Student: The site on this DUF3067 family protein from Trebouxiophyceae mixes aromatic and aliphatic side chains with charges of both signs. How does a binder cover the greasy parts without stranding those charges?

Tutor: We can follow replacements in a 66-residue helical minibinder. Every structure and binding outcome here comes from computation rather than experiment.

Student: The target is: MEKARLRLSRTFETPSISGQELRDLIVEKWGRSYDTRLHKRGQRMYLQIMWKFLEQRSFHLNENEYQAQLDAVAEYLTLWRVGPTVRAAIRSAPPRGPGYTGGGGARAVSIPLDVQVDGARSGEWDSF

The starting binder is: MSLREELKELAREFGGSKRGLIALLALGAQVARQVEREPDPKQRARDINDVLDFIDFINNKLARLQ

Here is the predicted structure of the unmutated complex.
């Protein structure tokens, strides 16, 4: 009986996150299908929610391309087991989303990810 | 050929278009999945870093297509 209950619990408890769930979280929180990117800064990876969004006419991706990019991002988040981190960060984020600042700049929402990036040096990328 | 050189070659071949860059991002996820299976932790760390640099390269190019 305990093993059956554990199996059911693990079925509902998943570190995975789909591209559709990621989109739904962003739209529910901030009202638009914001662009995303995985960004390496120093020794750390970030999921950034960018200020441009699908519903703008000037957005550089169509619906299918946006979804394909987001599905790929979600695959990395699932592989790195940071789905729960991303859910929590979006849900707890301020209601003001990404956007243009009053000084002519723009601000992303940045979510730090617990992904190891301090492996052996790869100097050839520096010259790429 | 090393993983790093293979990723650079793919970026040169397919990284000139929006469609190519999105396909490369998805390919990188498959590569990252395979890298997780590398039993040598030193080699795995090098391969992970190569994938992360690849992702960063792709994202930067996508941002410039606007």
């Amino acid at each position: 009986m305990e093993k059956a209950r554990l199996r059911l619990s693990r079925t509902f408890e998943t570190p995975s996150i789909s591209g559709q769930e990621l989109r739904d979280l962003i739209v529910e929180k901030w009202g638009r299908s914001y662009d995303t990117r995985l960004h390496k800064r120093g020794q750390r990876m970030y999921l950034q929610i960018m200020w441009k969004f699908l519903e703008q006419r000037s957005f550089h991706l169509n619906e299918n391309e946006y979804q394909a990019q987001l599905d790929a991002v979600a695959e990395y988040l699932t592989l790195w087991r940071v789905g729960p981190t991303v859910r929590a960060a979006i849900r707890s984020a301020p209601p003001r989303g990404p956007g243009y600042t009053g000084g002519g700049g723009a601000r992303a929402v940045s979510i730090p990810l617990d992904v190891q990036v301090d492996g052996a040096r790869s100097g050839e990328w520096d010259s790429f | 050929m090393s993983l790093r050189e293979e990723l650079k070659e793919l970026a040169r071949e397919f990284g000139g278009s929006k469609r190519g860059l999105i396909a490369l991002l998805a390919l990188g996820a498959q590569v990252a999945r395979q890298v997780e299976r590398e039993p040598d932790p030193k080699q795995r760390a090098r391969d992970i870093n190569d994938v992360l640099d690849f992702i960063d390269f792709i994202n930067n190019k996508l941002a410039r297509l606007q």

Binder Q66, at the C-terminus, lies against target H60 and hydrogen-bonds to it. Is Q66N predicted to weaken binding?

Tutor: No, binding looks unaffected. The shorter asparagine loses H60 and only grazes target K52, so that terminal hydrogen bond seems dispensable. Glutamine stays.

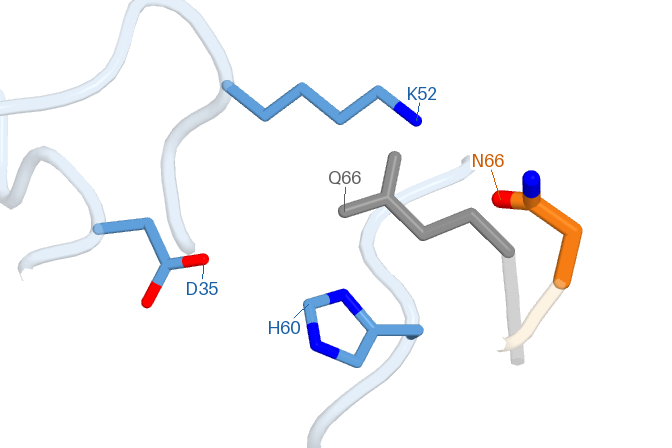
Q66N near target D35, K52 and H60, with the old side chain gray, the new one orange and target residues blue. Dashes in these pictures mark polar contacts in a single prediction; the description keeps to bonds found in a majority of the models.

Student: Binder A26, in helix 2, just brushes target A72. Should A26I bind less or more avidly than the starting design?

Tutor: Less avidly, in the prediction. Isoleucine gains no contact, and binder I22 loses target A68. The branched side chain may nudge the helix out of register.

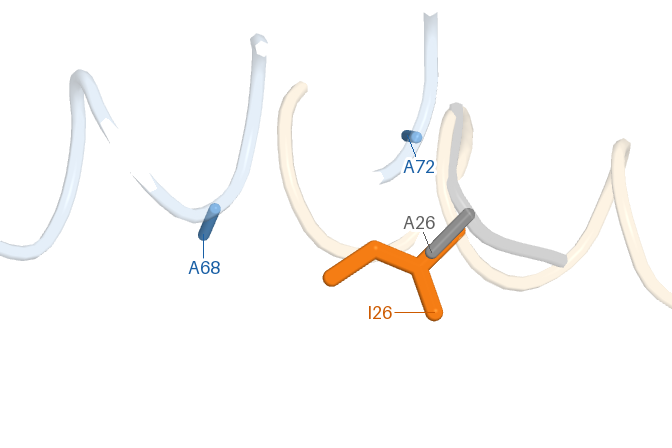
A26I beside target A68 and A72.

Student: Binder G28, in the same helix, has slight contact with target Y76. True or false: G28A is predicted to bind less tightly.

Tutor: True, much less tightly. Alanine makes a backbone hydrogen bond to Y76, and some contacts appear elsewhere, but binder R4, I22 and L25 lose their packing against target W125, A68 and Y76, respectively. There may be no room for even a methyl group.

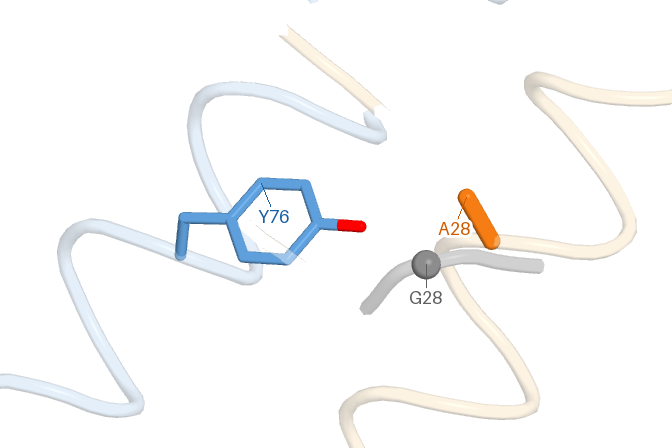
G28A beside target Y76.

Student: Binder V51, in helix 3, also grazes target Y76. How would predicted binding shift with V51W?

Tutor: It would likely weaken sharply. Tryptophan does rest against Y76, so the contacts don't explain the loss. Perhaps the ring is too bulky for this spot.

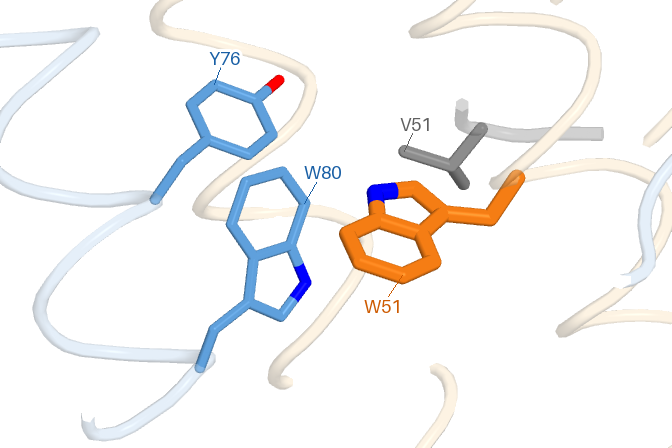
V51W near target Y76 and W80.

Student: Binder R33, in helix 2, lightly touches target E75 and L79. Which way does computed affinity move with R33K?

Tutor: Nowhere much. Lysine keeps the positive charge and the same faint contacts, which probably makes the two interchangeable. Arginine stays.

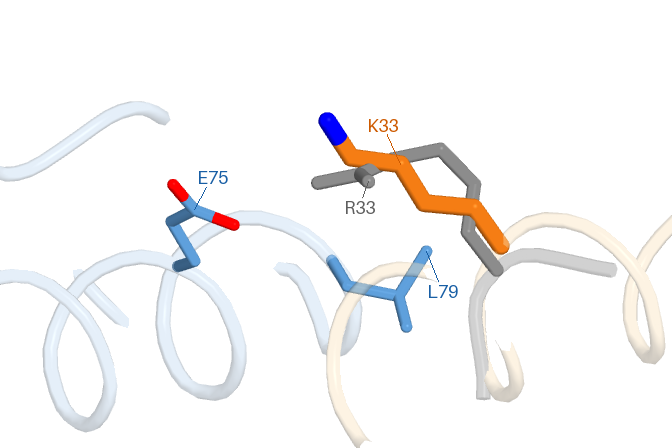
R33K near target E75 and L79.

Student: Binder N49, in helix 3, hydrogen-bonds to target K40. Does N49D make the modelled binder stickier?

Tutor: Yes, stickier. Aspartate forms a salt bridge with K40, hydrogen-bonds to the backbone of target G119 and contacts target D118. Binder A32, R33 and R46 also gain packing. Pairing with the lysine plausibly outweighs the nearby like charge of D118. This variant becomes the best design so far, and N49D is carried forward.

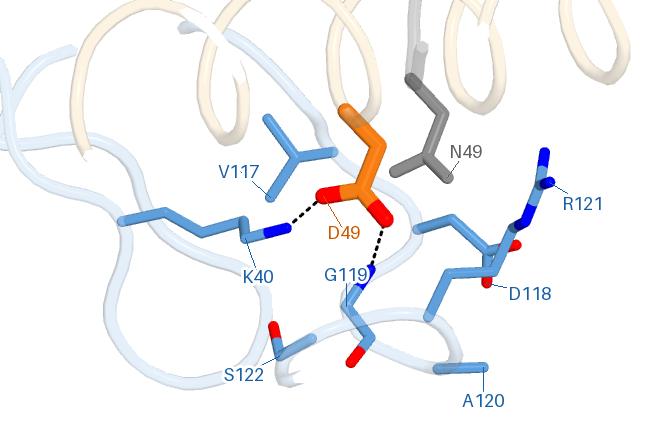
N49D with target K40 and the stretch from V117 to S122.

Student: Binder I22, in helix 2, sits against target E65 and A68. Is I22A expected to weaken binding?

Tutor: Yes, greatly. Alanine holds no steady contact, while binder K18 loses target L61 and binder L25 loses target Y76. Isoleucine's bulk probably seats this whole stretch of helix.

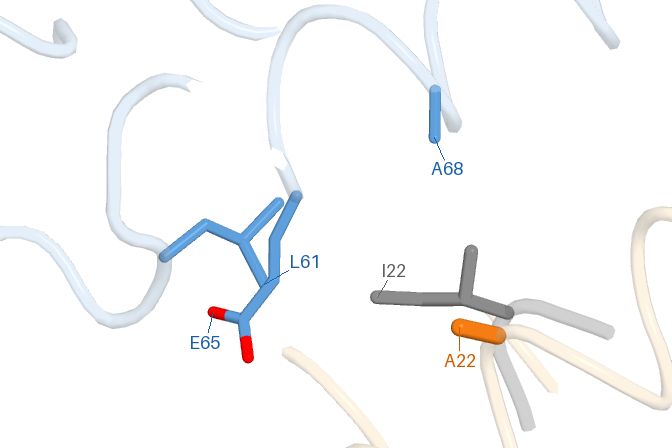
I22A near target L61, E65 and A68.

Student: Binder D53, in helix 3, forms a salt bridge with target K40 and lies against target W125. Should D53E bind less or more avidly than the best design so far?

Tutor: About equally avidly, by prediction. Glutamate keeps both interactions, suggesting that either length of acid can reach the lysine. Aspartate stays.

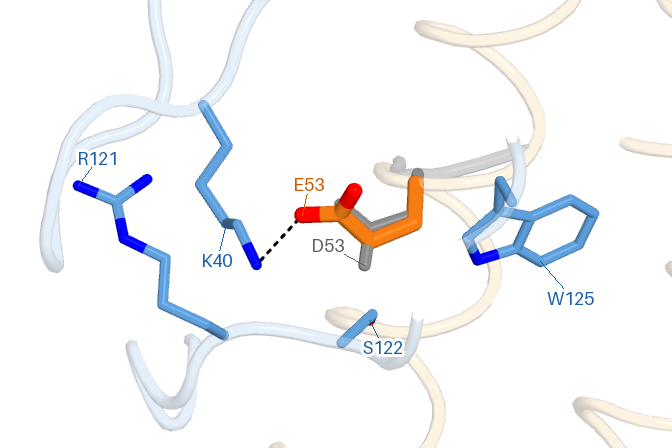
D53E with target K40, R121, S122 and W125.

Student: Binder A45, in helix 3, skims target Q116, V117 and D118. True or false: A45M is expected to bind less tightly.

Tutor: True. Methionine only brushes Q116, while binder R46 loses D118 and binder L52 loses target K40. The longer chain may hold this loop away from the helix.

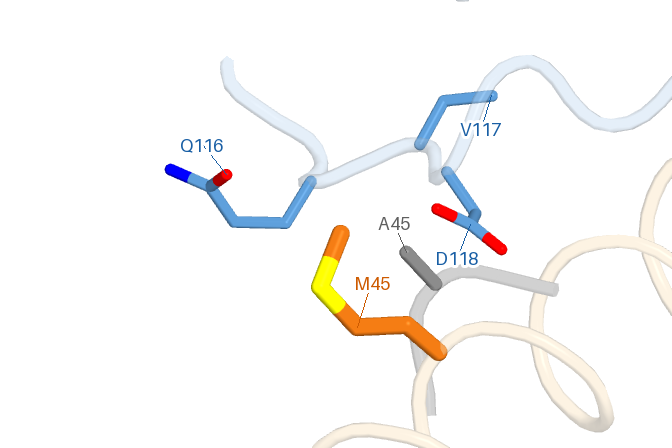
A45M beside target Q116, V117 and D118.

Student: Binder I55, in helix 3, nestles against target L38 and Y76. How would predicted binding shift with I55A?

Tutor: It would likely weaken. Alanine keeps Y76 but loses L38. Hydrogen bonds appear elsewhere, yet apparently cannot make up for the lost hydrophobic packing.

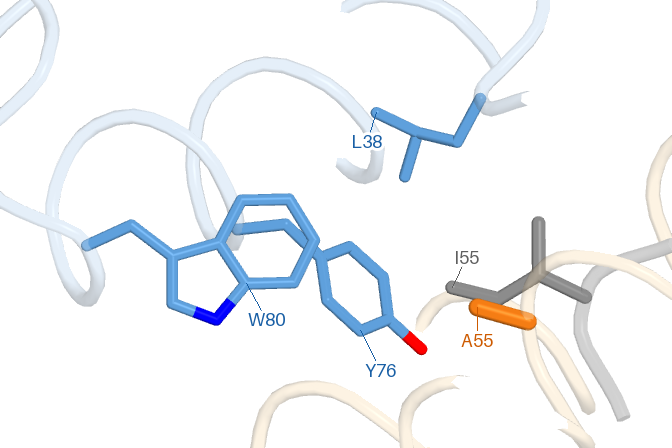
I55A among target L38, Y76 and W80.

Student: Binder R4, in helix 1, contacts target R121, E124 and W125, with a salt bridge to E124 but a like charge in R121. Which way does computed affinity move with R4Y?

Tutor: Downward. Tyrosine touches all three and hydrogen-bonds to E124. The salt bridge was probably worth more than relief from the repulsion.

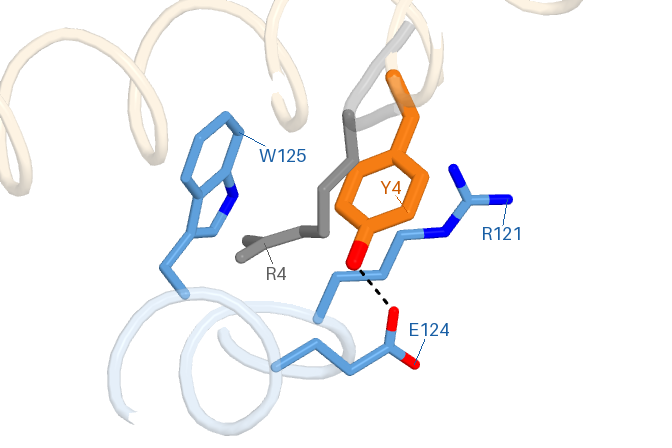
R4Y with target R121, E124 and W125.

Student: Binder E36, in helix 2, has only glancing contact with target L79 and W80. Does E36Q make the modelled binder stickier?

Tutor: No, less sticky. Glutamine settles against L79, and the contacts offer no clear reason for the decline.

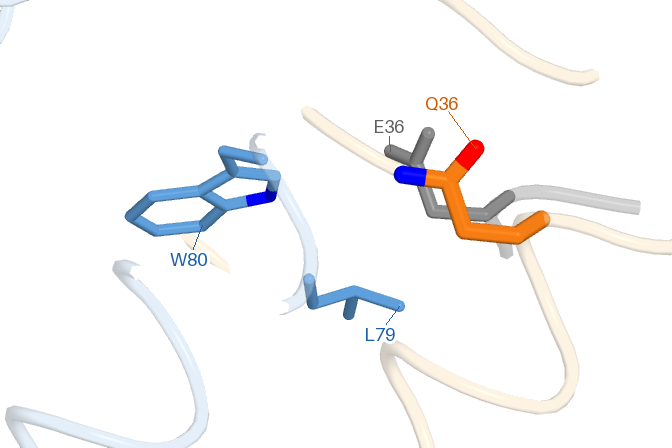
E36Q near target L79 and W80.

Student: Binder I48, in helix 3, grazes target W80, V115, Q116 and V117. Is I48Q predicted to weaken binding?

Tutor: Yes. Glutamine finds no lasting contact, and binder R46 and L52 lose target D118 and K40, respectively. A polar amide likely suits this mostly greasy patch poorly.

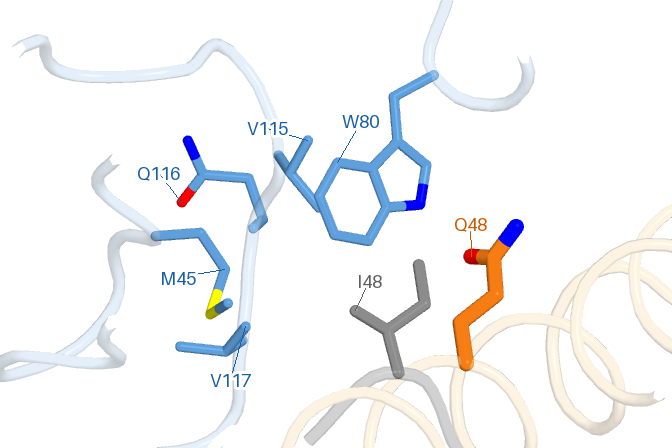
I48Q near target M45, W80, V115, Q116 and V117.

Student: Binder L52, a helical turn along, presses against target K40, M45, W80 and V117. Should L52Q bind less or more avidly?

Tutor: About equally avidly, in the model. Glutamine loses W80 but keeps the others, and binder D56 gains a hydrogen bond to the K40 backbone, which may compensate. Leucine stays.

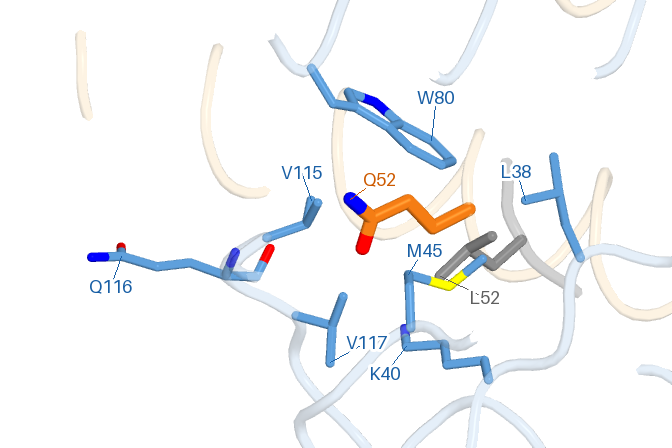
L52Q among target L38, K40, M45, W80 and V115 to V117.

Student: Binder A11, in helix 1, rests against target F128. True or false: A11I is predicted to bind less tightly.

Tutor: False; it is predicted to bind more tightly. Isoleucine keeps F128, and binder A45 gains contact with target Q116. The larger hydrocarbon probably covers the aromatic ring better. A11I joins N49D in the best design so far.

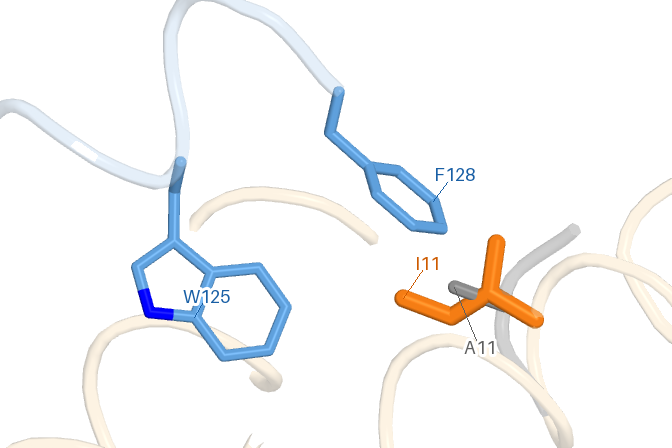
A11I beside target W125 and F128.

Student: Binder N59, in helix 3, lies against target R37 and hydrogen-bonds to target Q69. How would predicted binding shift with N59S?

Tutor: It would probably strengthen. Serine instead contacts target L38 and hydrogen-bonds to its backbone. Binder L52, I55 and D56 gain packing with target V115, W80 and H39, respectively, though helix 2 sheds some contacts. The smaller side chain may let helix 3 settle closer to the target's strands. N59S is kept.

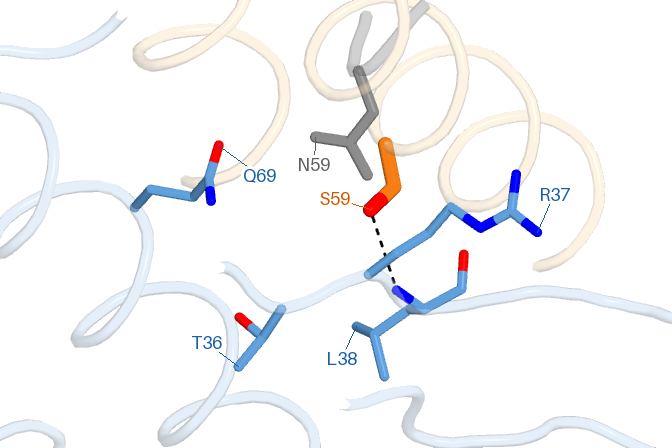
N59S near target T36, R37, L38 and Q69.

Student: Which design comes out best overall?

Tutor: A11I/N49D/N59S, which has a confidently modelled interface and is predicted to bind far better than the start. Its sequence is: MSLREELKELIREFGGSKRGLIALLALGAQVARQVEREPDPKQRARDIDDVLDFIDFISNKLARLQ

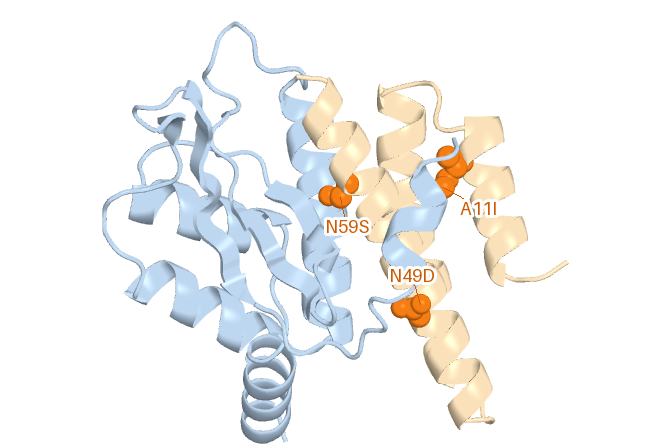
The whole final complex, with the target pale blue, the binder pale orange and side chains that differ from the start as orange spheres.

Student: So what does this target want from a binder?

Tutor: The predictions favor substantial hydrophobic side chains at binder I11, against target W125 and F128; at binder I22, against target E65 and A68; and at binder I55, against target L38, Y76 and W80. Binder L25, A29 and F57 add packing, though no variant tests them.

They also favor acids at binder 49 and 53 to pair with target K40, arginine at binder 4 for target E124, and a small serine at binder 59 for the target L38 backbone. Binder 33, 52 and 66 tolerate the replacements tried.

They argue against adding bulk at binder G28 and V51 above all, and also at A26 and A45; against trimming binder I22 or I55 to alanine; and against glutamine in place of binder E36 or I48.